The target was a DUF551 domain-containing protein from Phyllobacteriaceae.

Target sequence: MEPGVLPGVPSVHGGDEMAARQPIETAPKDGSKVTVYWKDSNGVINESIAQYRDAGWWTYIDSDTQKRVEPTSWRPTSEDSDDE

Starting binder, a nanobody numbered sequentially along its chain: DVQLVESGGGLVQPGGSLRLSCAASGFALSRALTGWFRQAPGKEREFIGAIAANGYNKYYADSEQGRFTISRDNSKNTLYLQMNSLRPEDTAVYYCAKIRSSYGGYPGVEMVSYWGQGTLVTVSS

Folding the sequences together gives this model.
């Protein structure tokens, strides 16, 4: 098990993040963590690691508290990410 | 004392990429909301994006259209901004920031408790 080594600079080019996102309807609902996106009412793009449970999407706002979110798209979490 | 020291700025051609770093001291990135702002000549300093203390939540200004990615290395206490597909209008001084509170709205400069000195990015052919 590798320690919490931070991911390196992603080898991304401007098109990949757009092409990798899928409509939220296709996301796994098995409780696995994925990366989700939405634009809030202030126009800020939110990106969160979230999981589906209780008929909704949830992310952590602190160590004990999850917040329900309403994402519009998702992608698999980056291949550079470590598992916990 | 809290310090934020940016590096990695420079001259880059349109369409190019650049990675900025921000070395933080006096606090742990894992316990703070931190992010990036920029100020183009003659303009107000504007929000680019931020990463929450927990690392699960990131926030981006829509103006970047997915071209910028925020990341961090907690073991080096260093925040990063990866900028791709750079355009001349991205020319600005880029600032690392420690942001005072969890925001429930648009993060403006009034929410910043500490600034770095800035690093200049120039996008020109």
């Amino acid at each position: 098990m590798e320690p919490g080594v931070l991911p390196g600079v992603p080898s991304v080019h401007g098109g990949d993040e757009m092409a990798a996102r899928q409509p939220i309807e296709t996301a796994p609902k098995d409780g696995s963590k994925v990366t989700v996106y939405w634009k809030d009412s202030n126009g800020v793009i939110n990106e969160s690691i979230a999981q589906y449970r209780d008929a909704g999407w949830w992310t952590y706002i602190d160590s004990d508290t999850q917040k329900r979110v309403e994402p519009t798209s998702w992608r698999p979490t980056s291949e550079d990410s470590d598992d916990e | 004392d809290v310090q934020l020291v940016e590096s990695g700025g420079g001259l880059v051609q349109p369409g190019g990429s650049l990675r900025l770093s921000c070395a933080a001291s006096g606090f742990a990135l894992s316990r703070a909301l931190t992010g990036w702002f920029r100020q183009a000549p003659g303009k107000e300093r504007e929000f680019i994006g931020a990463i929450a203390a927990n690392g699960y939540n990131k926030y981006y200004a829509d103006s970047e259209q997915g071209r910028f990615t925020i990341s961090r290395d907690n073991s080096k206490n260093t925040l990063y901004l990866q900028m791709n597909s750079l355009r001349p209008e991205d020319t600005a001084v880029y600032y690392c920031a420690k942001i005072r509170s969890s925001y429930g709205g648009y993060p403006g400069v009034e929410m910043v408790s500490y600034w770095g000195q800035g690093t200049l990015v120039t996008v020109s052919s």

Every structure and effect on binding described here came from computation, not experiment.

## Variant 1

Introducing R100→E and P107→F into the binder's CDR3 raised its predicted affinity. Proline 107 had made no lasting contact, whereas phenylalanine packed against target V44, and the backbone of binder G104 gained a hydrogen bond to target N42. Position 100 had no stable partner before or after. Covering a hydrophobic valine may have helped, although neither substitution was tested alone. Both were carried forward, and this variant became the current lead.

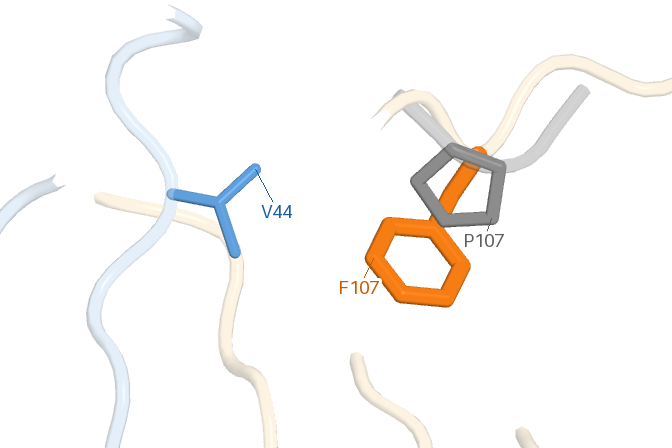
Binder P107→F beside target V44, with the old side chain gray, the new one orange and target residues blue. The close-ups each come from a single predicted structure, whose polar contacts are dashed; the text follows the consensus of the predictions, so the two can differ.

## Variant 2

In the G55→K and K58→N variant, predicted recognition of the target was poorer. In CDR2, K58 had formed both a backbone hydrogen bond and a salt bridge with target E47. Asparagine kept the backbone bond but replaced the charge pair with a neutral hydrogen bond, a plausible source of the loss. The pose shifted, and binder K55 only grazed target I49, S81 and D82. Neither substitution was kept.

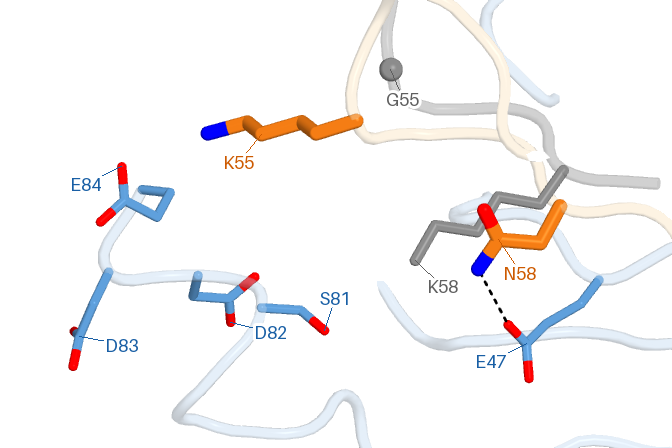
Binder K58→N and G55→K with target E47, S81, D82, D83 and E84.

## Variant 3

Given G55→V and G105→S, binding was expected to be about the same. Binder position 55 traded a glancing contact with target D83 for one with D82. Serine 105 hydrogen-bonded to target D40 and rested against V44, both of which glycine had only brushed. These closer contacts brought no evident benefit, and the current lead stood.

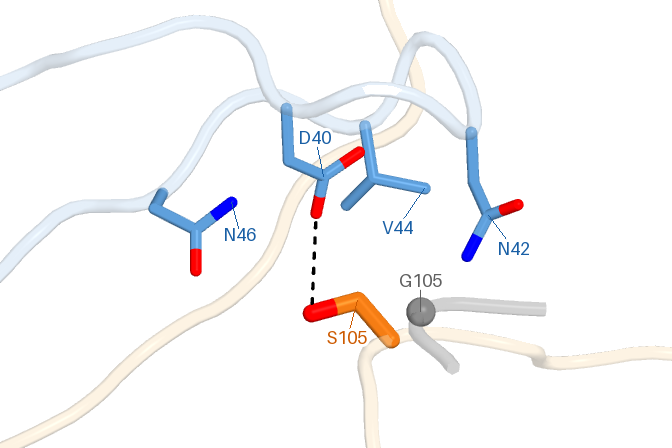
Binder G105→S with target D40, N42, V44 and N46.

## Variant 4

Checked in silico, L29→I with G104→D looked neutral. Binder residue 29, in CDR1, had no persistent contact in either form. Position 104 bonded to target N42 through its backbone, which aspartate could do just as glycine had. The pair was not retained.

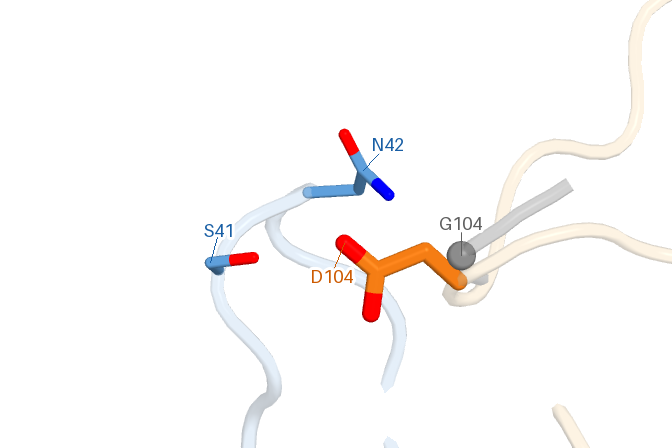
Binder G104→D with target S41 and N42.

## Variant 5

With I51→L and Y106→R, the modelled binder appeared to hold the target about as tightly. Binder position 51 did not engage the target, and arginine 106, like tyrosine, merely skimmed target N42. So marginal a contact probably placed little demand on the side chain. The current lead was unchanged.

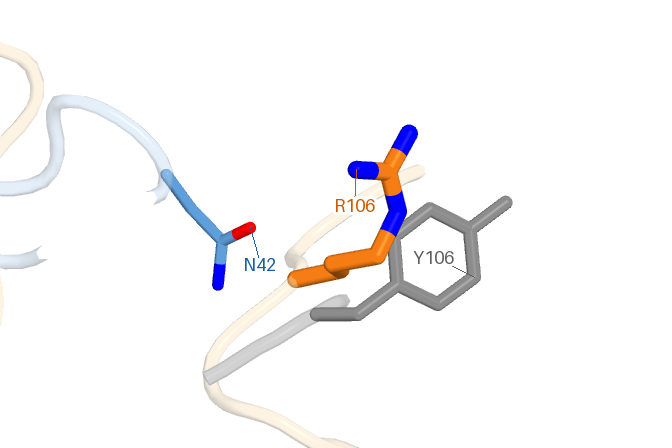
Binder Y106→R with target N42.

## Variant 6

Between the current lead and the variant carrying G55→D and Y56→K, neither was predicted to bind better. Aspartate 55 had no regular partner. Although the pose shifted, lysine 56 preserved tyrosine's backbone pairing with target I49 and its packing against target Y60, and added a backbone hydrogen bond to target S48. Its long aliphatic stem may have stood in for the ring. Neither substitution was adopted.

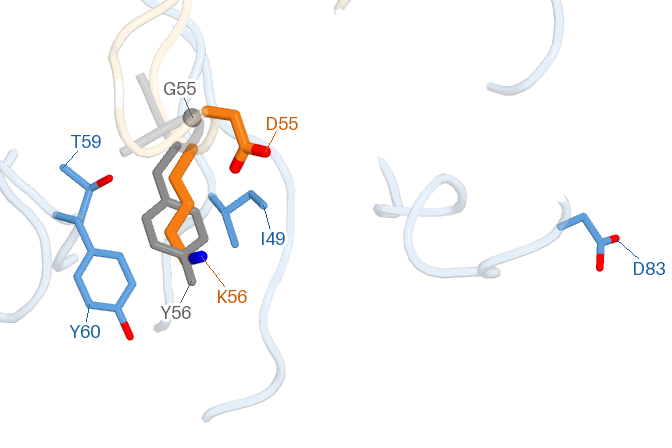
Binder Y56→K and G55→D with target I49, T59, Y60 and D83.

## Variant 7

Introducing K58→A and G105→Y lowered the binder's predicted affinity. In a shifted pose, alanine 58 still paired with the backbone of target E47 and lay against it, but could offer its carboxylate no opposite charge. Tyrosine 105 only brushed target V44. As in variant 2, the missing salt bridge was the likelier cause, and the pair was set aside.

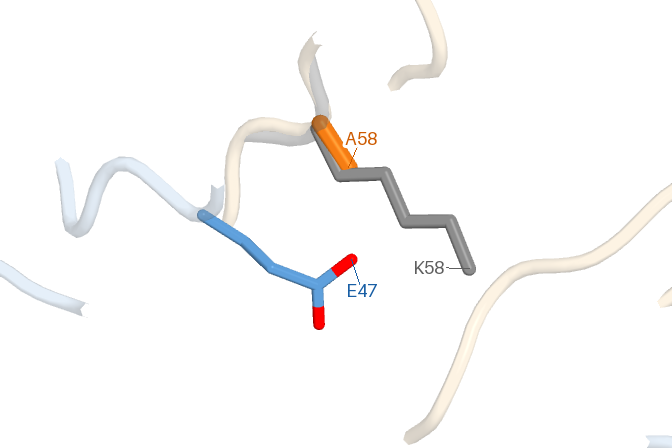
Binder K58→A beside target E47, with the old binder laid onto the new pose.

## Variant 8

In the Y56→S and K58→N variant, computed recognition was poorer. Serine 56 maintained the backbone bond to target I49 but lost the packing against target Y60. Asparagine 58 again gave target E47 a hydrogen bond in place of a salt bridge. With the backbone pairing intact, either side-chain loss could have been responsible. The current lead remained.

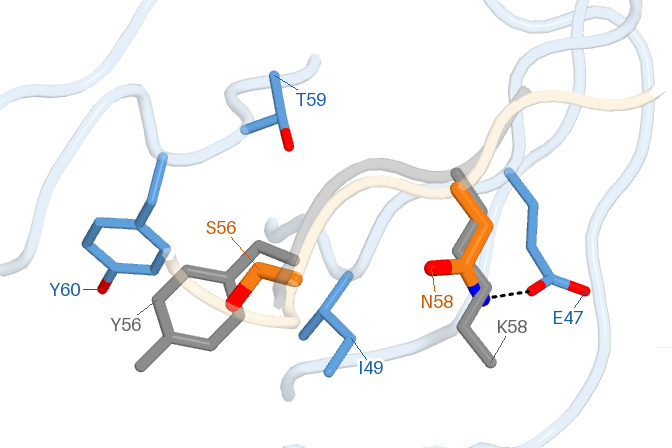
Binder Y56→S and K58→N with target E47, I49, T59 and Y60.

## Variant 9

Given A53→G in CDR2 and S113→D in CDR3, binding was expected to improve. Neither position contacted the target consistently, before or after. The pose nevertheless moved: binder Y56 gained a hydrogen bond to target K33, while binder D62 stopped packing against target I45. The effect was presumably indirect, perhaps through glycine's greater backbone freedom or the added negative charge. Both substitutions entered the current lead.

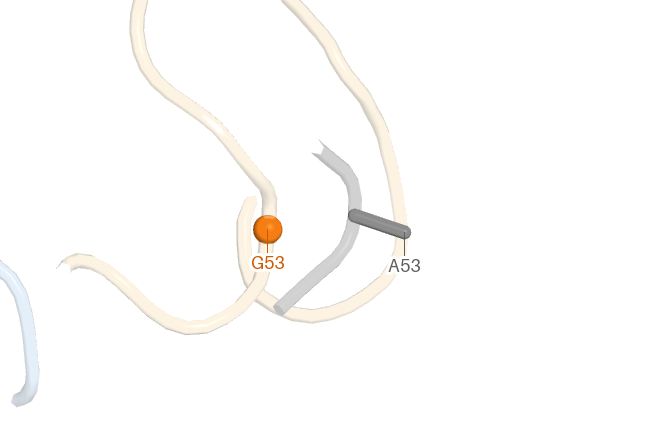
Binder A53→G, with no target residue close enough to be drawn.

## Variant 10

Checked in silico, Y59→V with Y106→I looked like a large loss of affinity. Valine 59 still touched target V44 and N46, as tyrosine had, and position 106 remained barely in reach of target N42. Elsewhere, packing disappeared between binder F107 and target V44, and between binder R72 and target D82. Since position 106 had tolerated arginine, suspicion fell on valine, which offers much less surface than an aromatic ring. The variant was dropped.

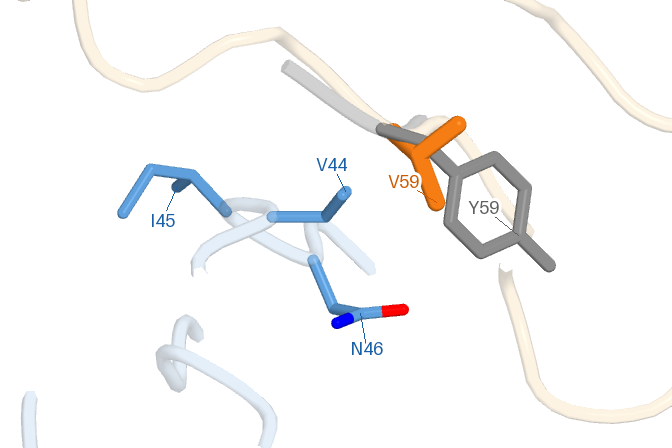
Binder Y59→V with target V44, I45 and N46.

## Variant 11

With Y56→K and Y59→V, the modelled binder appeared to bind far less tightly. Lysine 56 kept the contacts with target I49 and Y60 but lost the hydrogen bond to K33. Valine 59 reached target N46 alone, and binder F107 also left target V44. Binder N54 lost its bond to the backbone of target Y60. Valine was common to this result and the previous one, again suggesting a need for a ring at 59. The current lead stood.

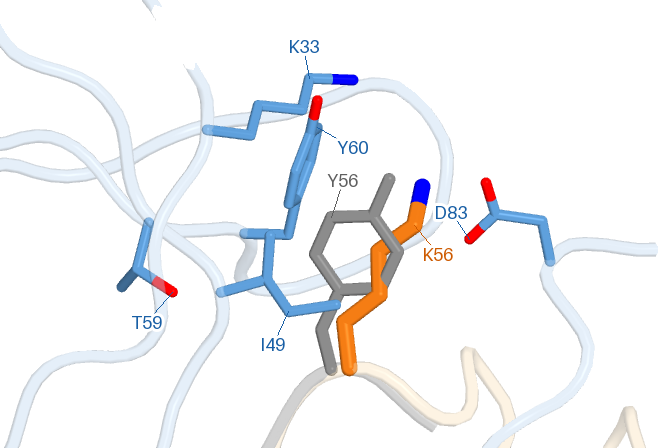
Binder Y56→K with target K33, I49, T59, Y60 and D83.

## Variant 12

Between the current lead and the N57→T and G105→H variant, the predictions favored neither. Asparagine 57 had hydrogen-bonded to target S48, T59 and the Y60 backbone, whereas threonine made only light contacts, as did histidine 105. Nearby binder residues changed partners. N54 switched from the backbone of target Y60 to that of I61, and Y56 exchanged its bonds to target K33 and I49 for a backbone bond to S48 and packing against target D62. This rearrangement may have compensated. The substitutions were not kept.

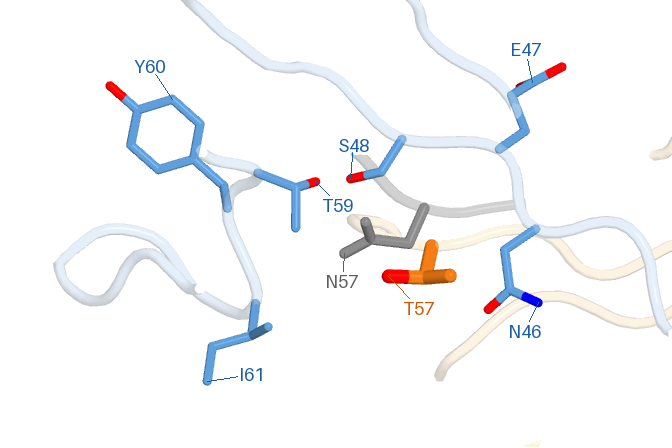
Binder N57→T with target N46, E47, S48, T59, Y60 and I61.

## Variant 13

Introducing Y56→F and K58→M lowered the computed affinity. Phenylalanine 56, lacking the hydroxyl, made no bond to target K33; it also lost the backbone pairing with I49 and lay against target Y60, D62 and S63. Methionine 58 preserved the backbone bond and packing with target E47, but not the salt bridge, which in the current lead ran to target D82. Similar shape without the polar groups seemed insufficient, and the pair was discarded.

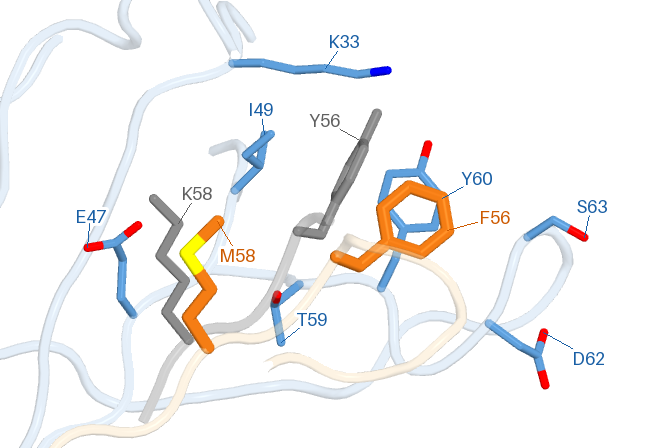
Binder Y56→F and K58→M with target K33, E47, I49, Y60, D62 and S63.

## Variant 14

In the A52→S and Y59→W variant, predicted recognition was better. Tyrosine 59 had packed against target V44 and N46; tryptophan stayed on V44 and hydrogen-bonded to N46. An indole, with its broad face and NH donor, plausibly suits these neighboring nonpolar and polar residues. Binder position 52 had no stable contact in either form, and binder F107 left target V44, so that contact was apparently dispensable. Both substitutions joined the current lead, their separate contributions unresolved.

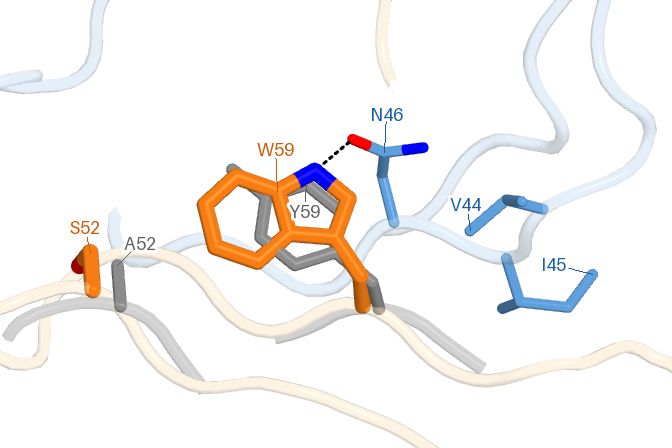
Binder Y59→W and A52→S with target V44, I45 and N46.

## Variant 15

Given N54→I and N57→K, binding was expected to be greatly diminished. Isoleucine 54 gave up the bond to the backbone of target Y60 and settled against target D62 and S63. Lysine 57 lost the bonds to target S48 and T59, instead bonding to N46 and lying along W38 and S48. The pose shifted, and binder Y56 parted from target K33. A long side chain at 57 may have fitted poorly, though isoleucine could have contributed. Neither was retained.

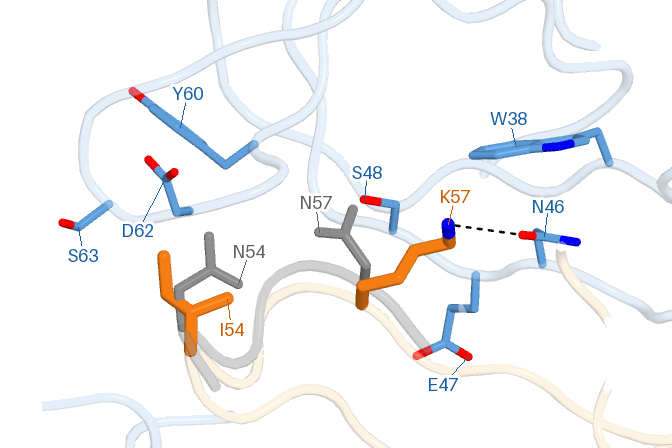
Binder N57→K and N54→I with target W38, N46, S48, Y60, D62 and S63.

## Variant 16

Checked in silico, Y56→G with N57→R looked severely detrimental. Glycine 56 lost tyrosine's contacts with target K33, I49 and Y60, making only a backbone bond to S48. Arginine 57, much like lysine, exchanged the bonds to target S48 and T59 for one to N46 and packing against W38 and S48. The pose moved, and binder N54 lost its bond to target Y60. Both the missing ring and the added bulk could have mattered. The current lead was unchanged.

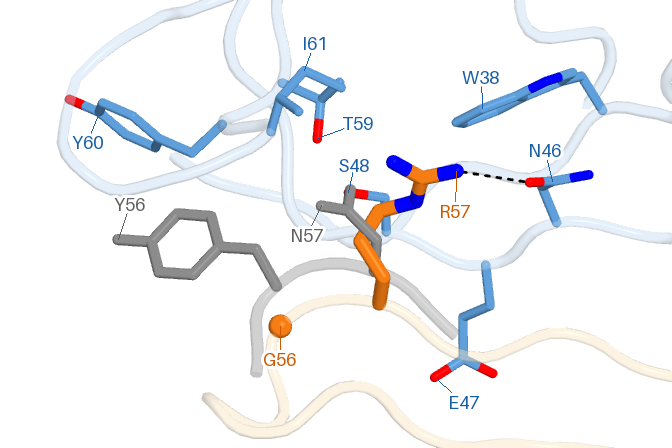
Binder Y56→G and N57→R with target W38, N46, S48, T59 and Y60.

## Variant 17

With R31→D and W59→Y, the modelled binder appeared to bind about as tightly. Residue 31, in CDR1, had no lasting contact with either charge. The restored tyrosine packed against target V44 and N46 without tryptophan's hydrogen bond, and binder F107 returned to V44. Either ring therefore seemed adequate, which cautioned against crediting tryptophan alone for variant 14. The current lead kept R31 and W59.

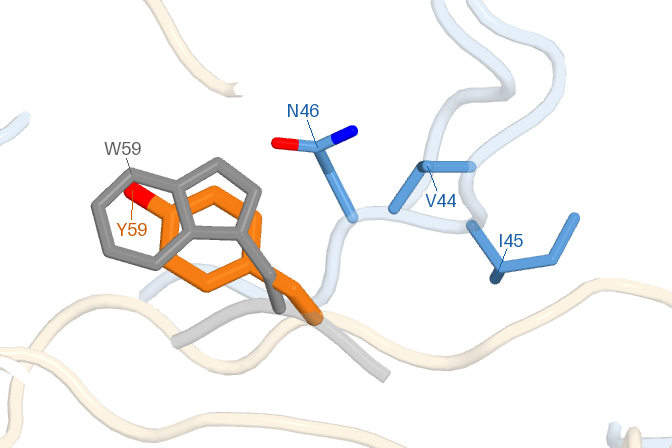
Binder W59→Y with target V44, I45 and N46.

## Variant 18

Between the current lead and the N57→G and K58→R variant, the better predicted binder was the current lead, by a wide margin. Glycine 57 lost the bonds to target S48 and T59 and paired with the backbone of I61. Arginine 58 stayed against target E47 but made its salt bridge with D82. In the shifted pose, binder S52 and N54 bonded to the backbones of target I61 and S63, respectively. Because position 58 remained positive, the missing asparagine was the likelier cause. The pair was dropped.

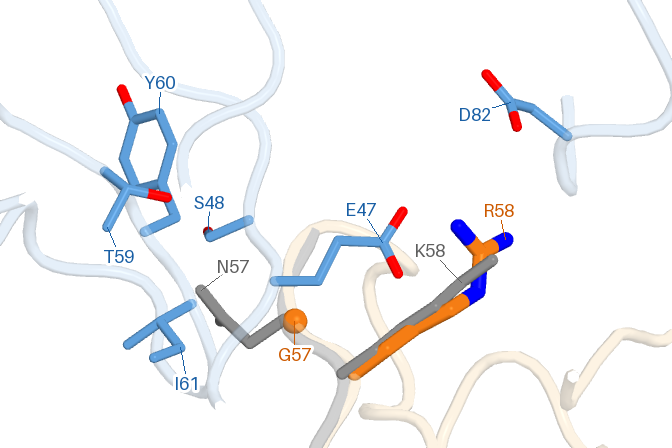
Binder K58→R and N57→G with target E47, S48, T59, Y60, I61 and D82.

## Variant 19

Introducing N57→Y and G105→H sharply lowered the predicted affinity. Tyrosine 57 spread across target W38, N46, S48, T59 and I61, bonding to N46 instead of S48 and T59, while binder Y56 lost its packing against target K33 and Y60. Histidine 105 bonded to target K67, and the backbone bonds from binder positions 104 and 105 to target N42 vanished. Histidine had been tolerated in variant 12, so crowding at 57 was the more probable explanation. Neither substitution was kept.

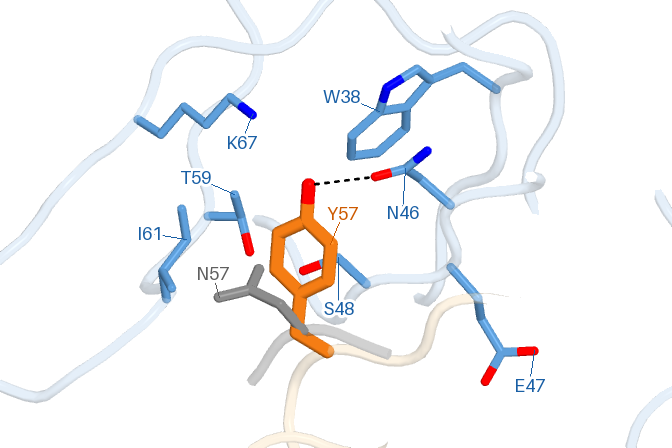
Binder N57→Y with target W38, N46, S48, T59, I61 and K67.

## What the predictions favored

The best design was variant 14, predicted to bind far better than the start. It carried A52→S, A53→G, Y59→W, R100→E, P107→F and S113→D.

Final sequence: DVQLVESGGGLVQPGGSLRLSCAASGFALSRALTGWFRQAPGKEREFIGAISGNGYNKWYADSEQGRFTISRDNSKNTLYLQMNSLRPEDTAVYYCAKIESSYGGYFGVEMVDYWGQGTLVTVSS

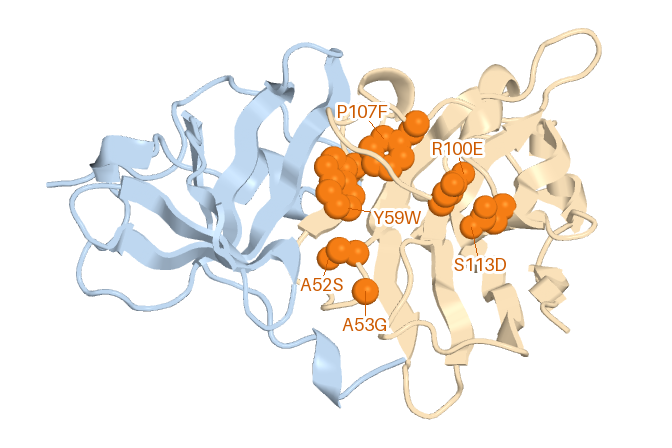
The final complex, with the target pale blue, the binder pale orange and side chains that differ from the start as orange spheres.

The confidently modelled interface rested on CDR2 and the adjoining framework. Binder Y56, K58 and Y60 paired backbone to backbone with I49, E47 and I45 of a target strand. Binder D62 formed a salt bridge with target K39, binder N54 bonded to the backbone of target Y60, and the backbones of binder G104 and G105 bonded to N42 in a target loop. Binder Y60 and D62 were never varied.

Since substitutions came in pairs, preferences at single positions remained inferences. The predictions favored a compact polar residue at binder position 57, with asparagine bonding to target S48 and T59 and threonine tolerated. They favored lysine at 58, within reach of target E47 or D82, and tryptophan or tyrosine at 59, over target V44 and N46. Tyrosine suited position 56, combining packing with a bond to target K33, although lysine was tolerated in one setting. Binder positions 55 and 104 to 106 appeared more permissive. The changes to avoid were a neutral residue at 58, valine at 59, and glycine or a long or bulky side chain at 57, even where it made new contacts.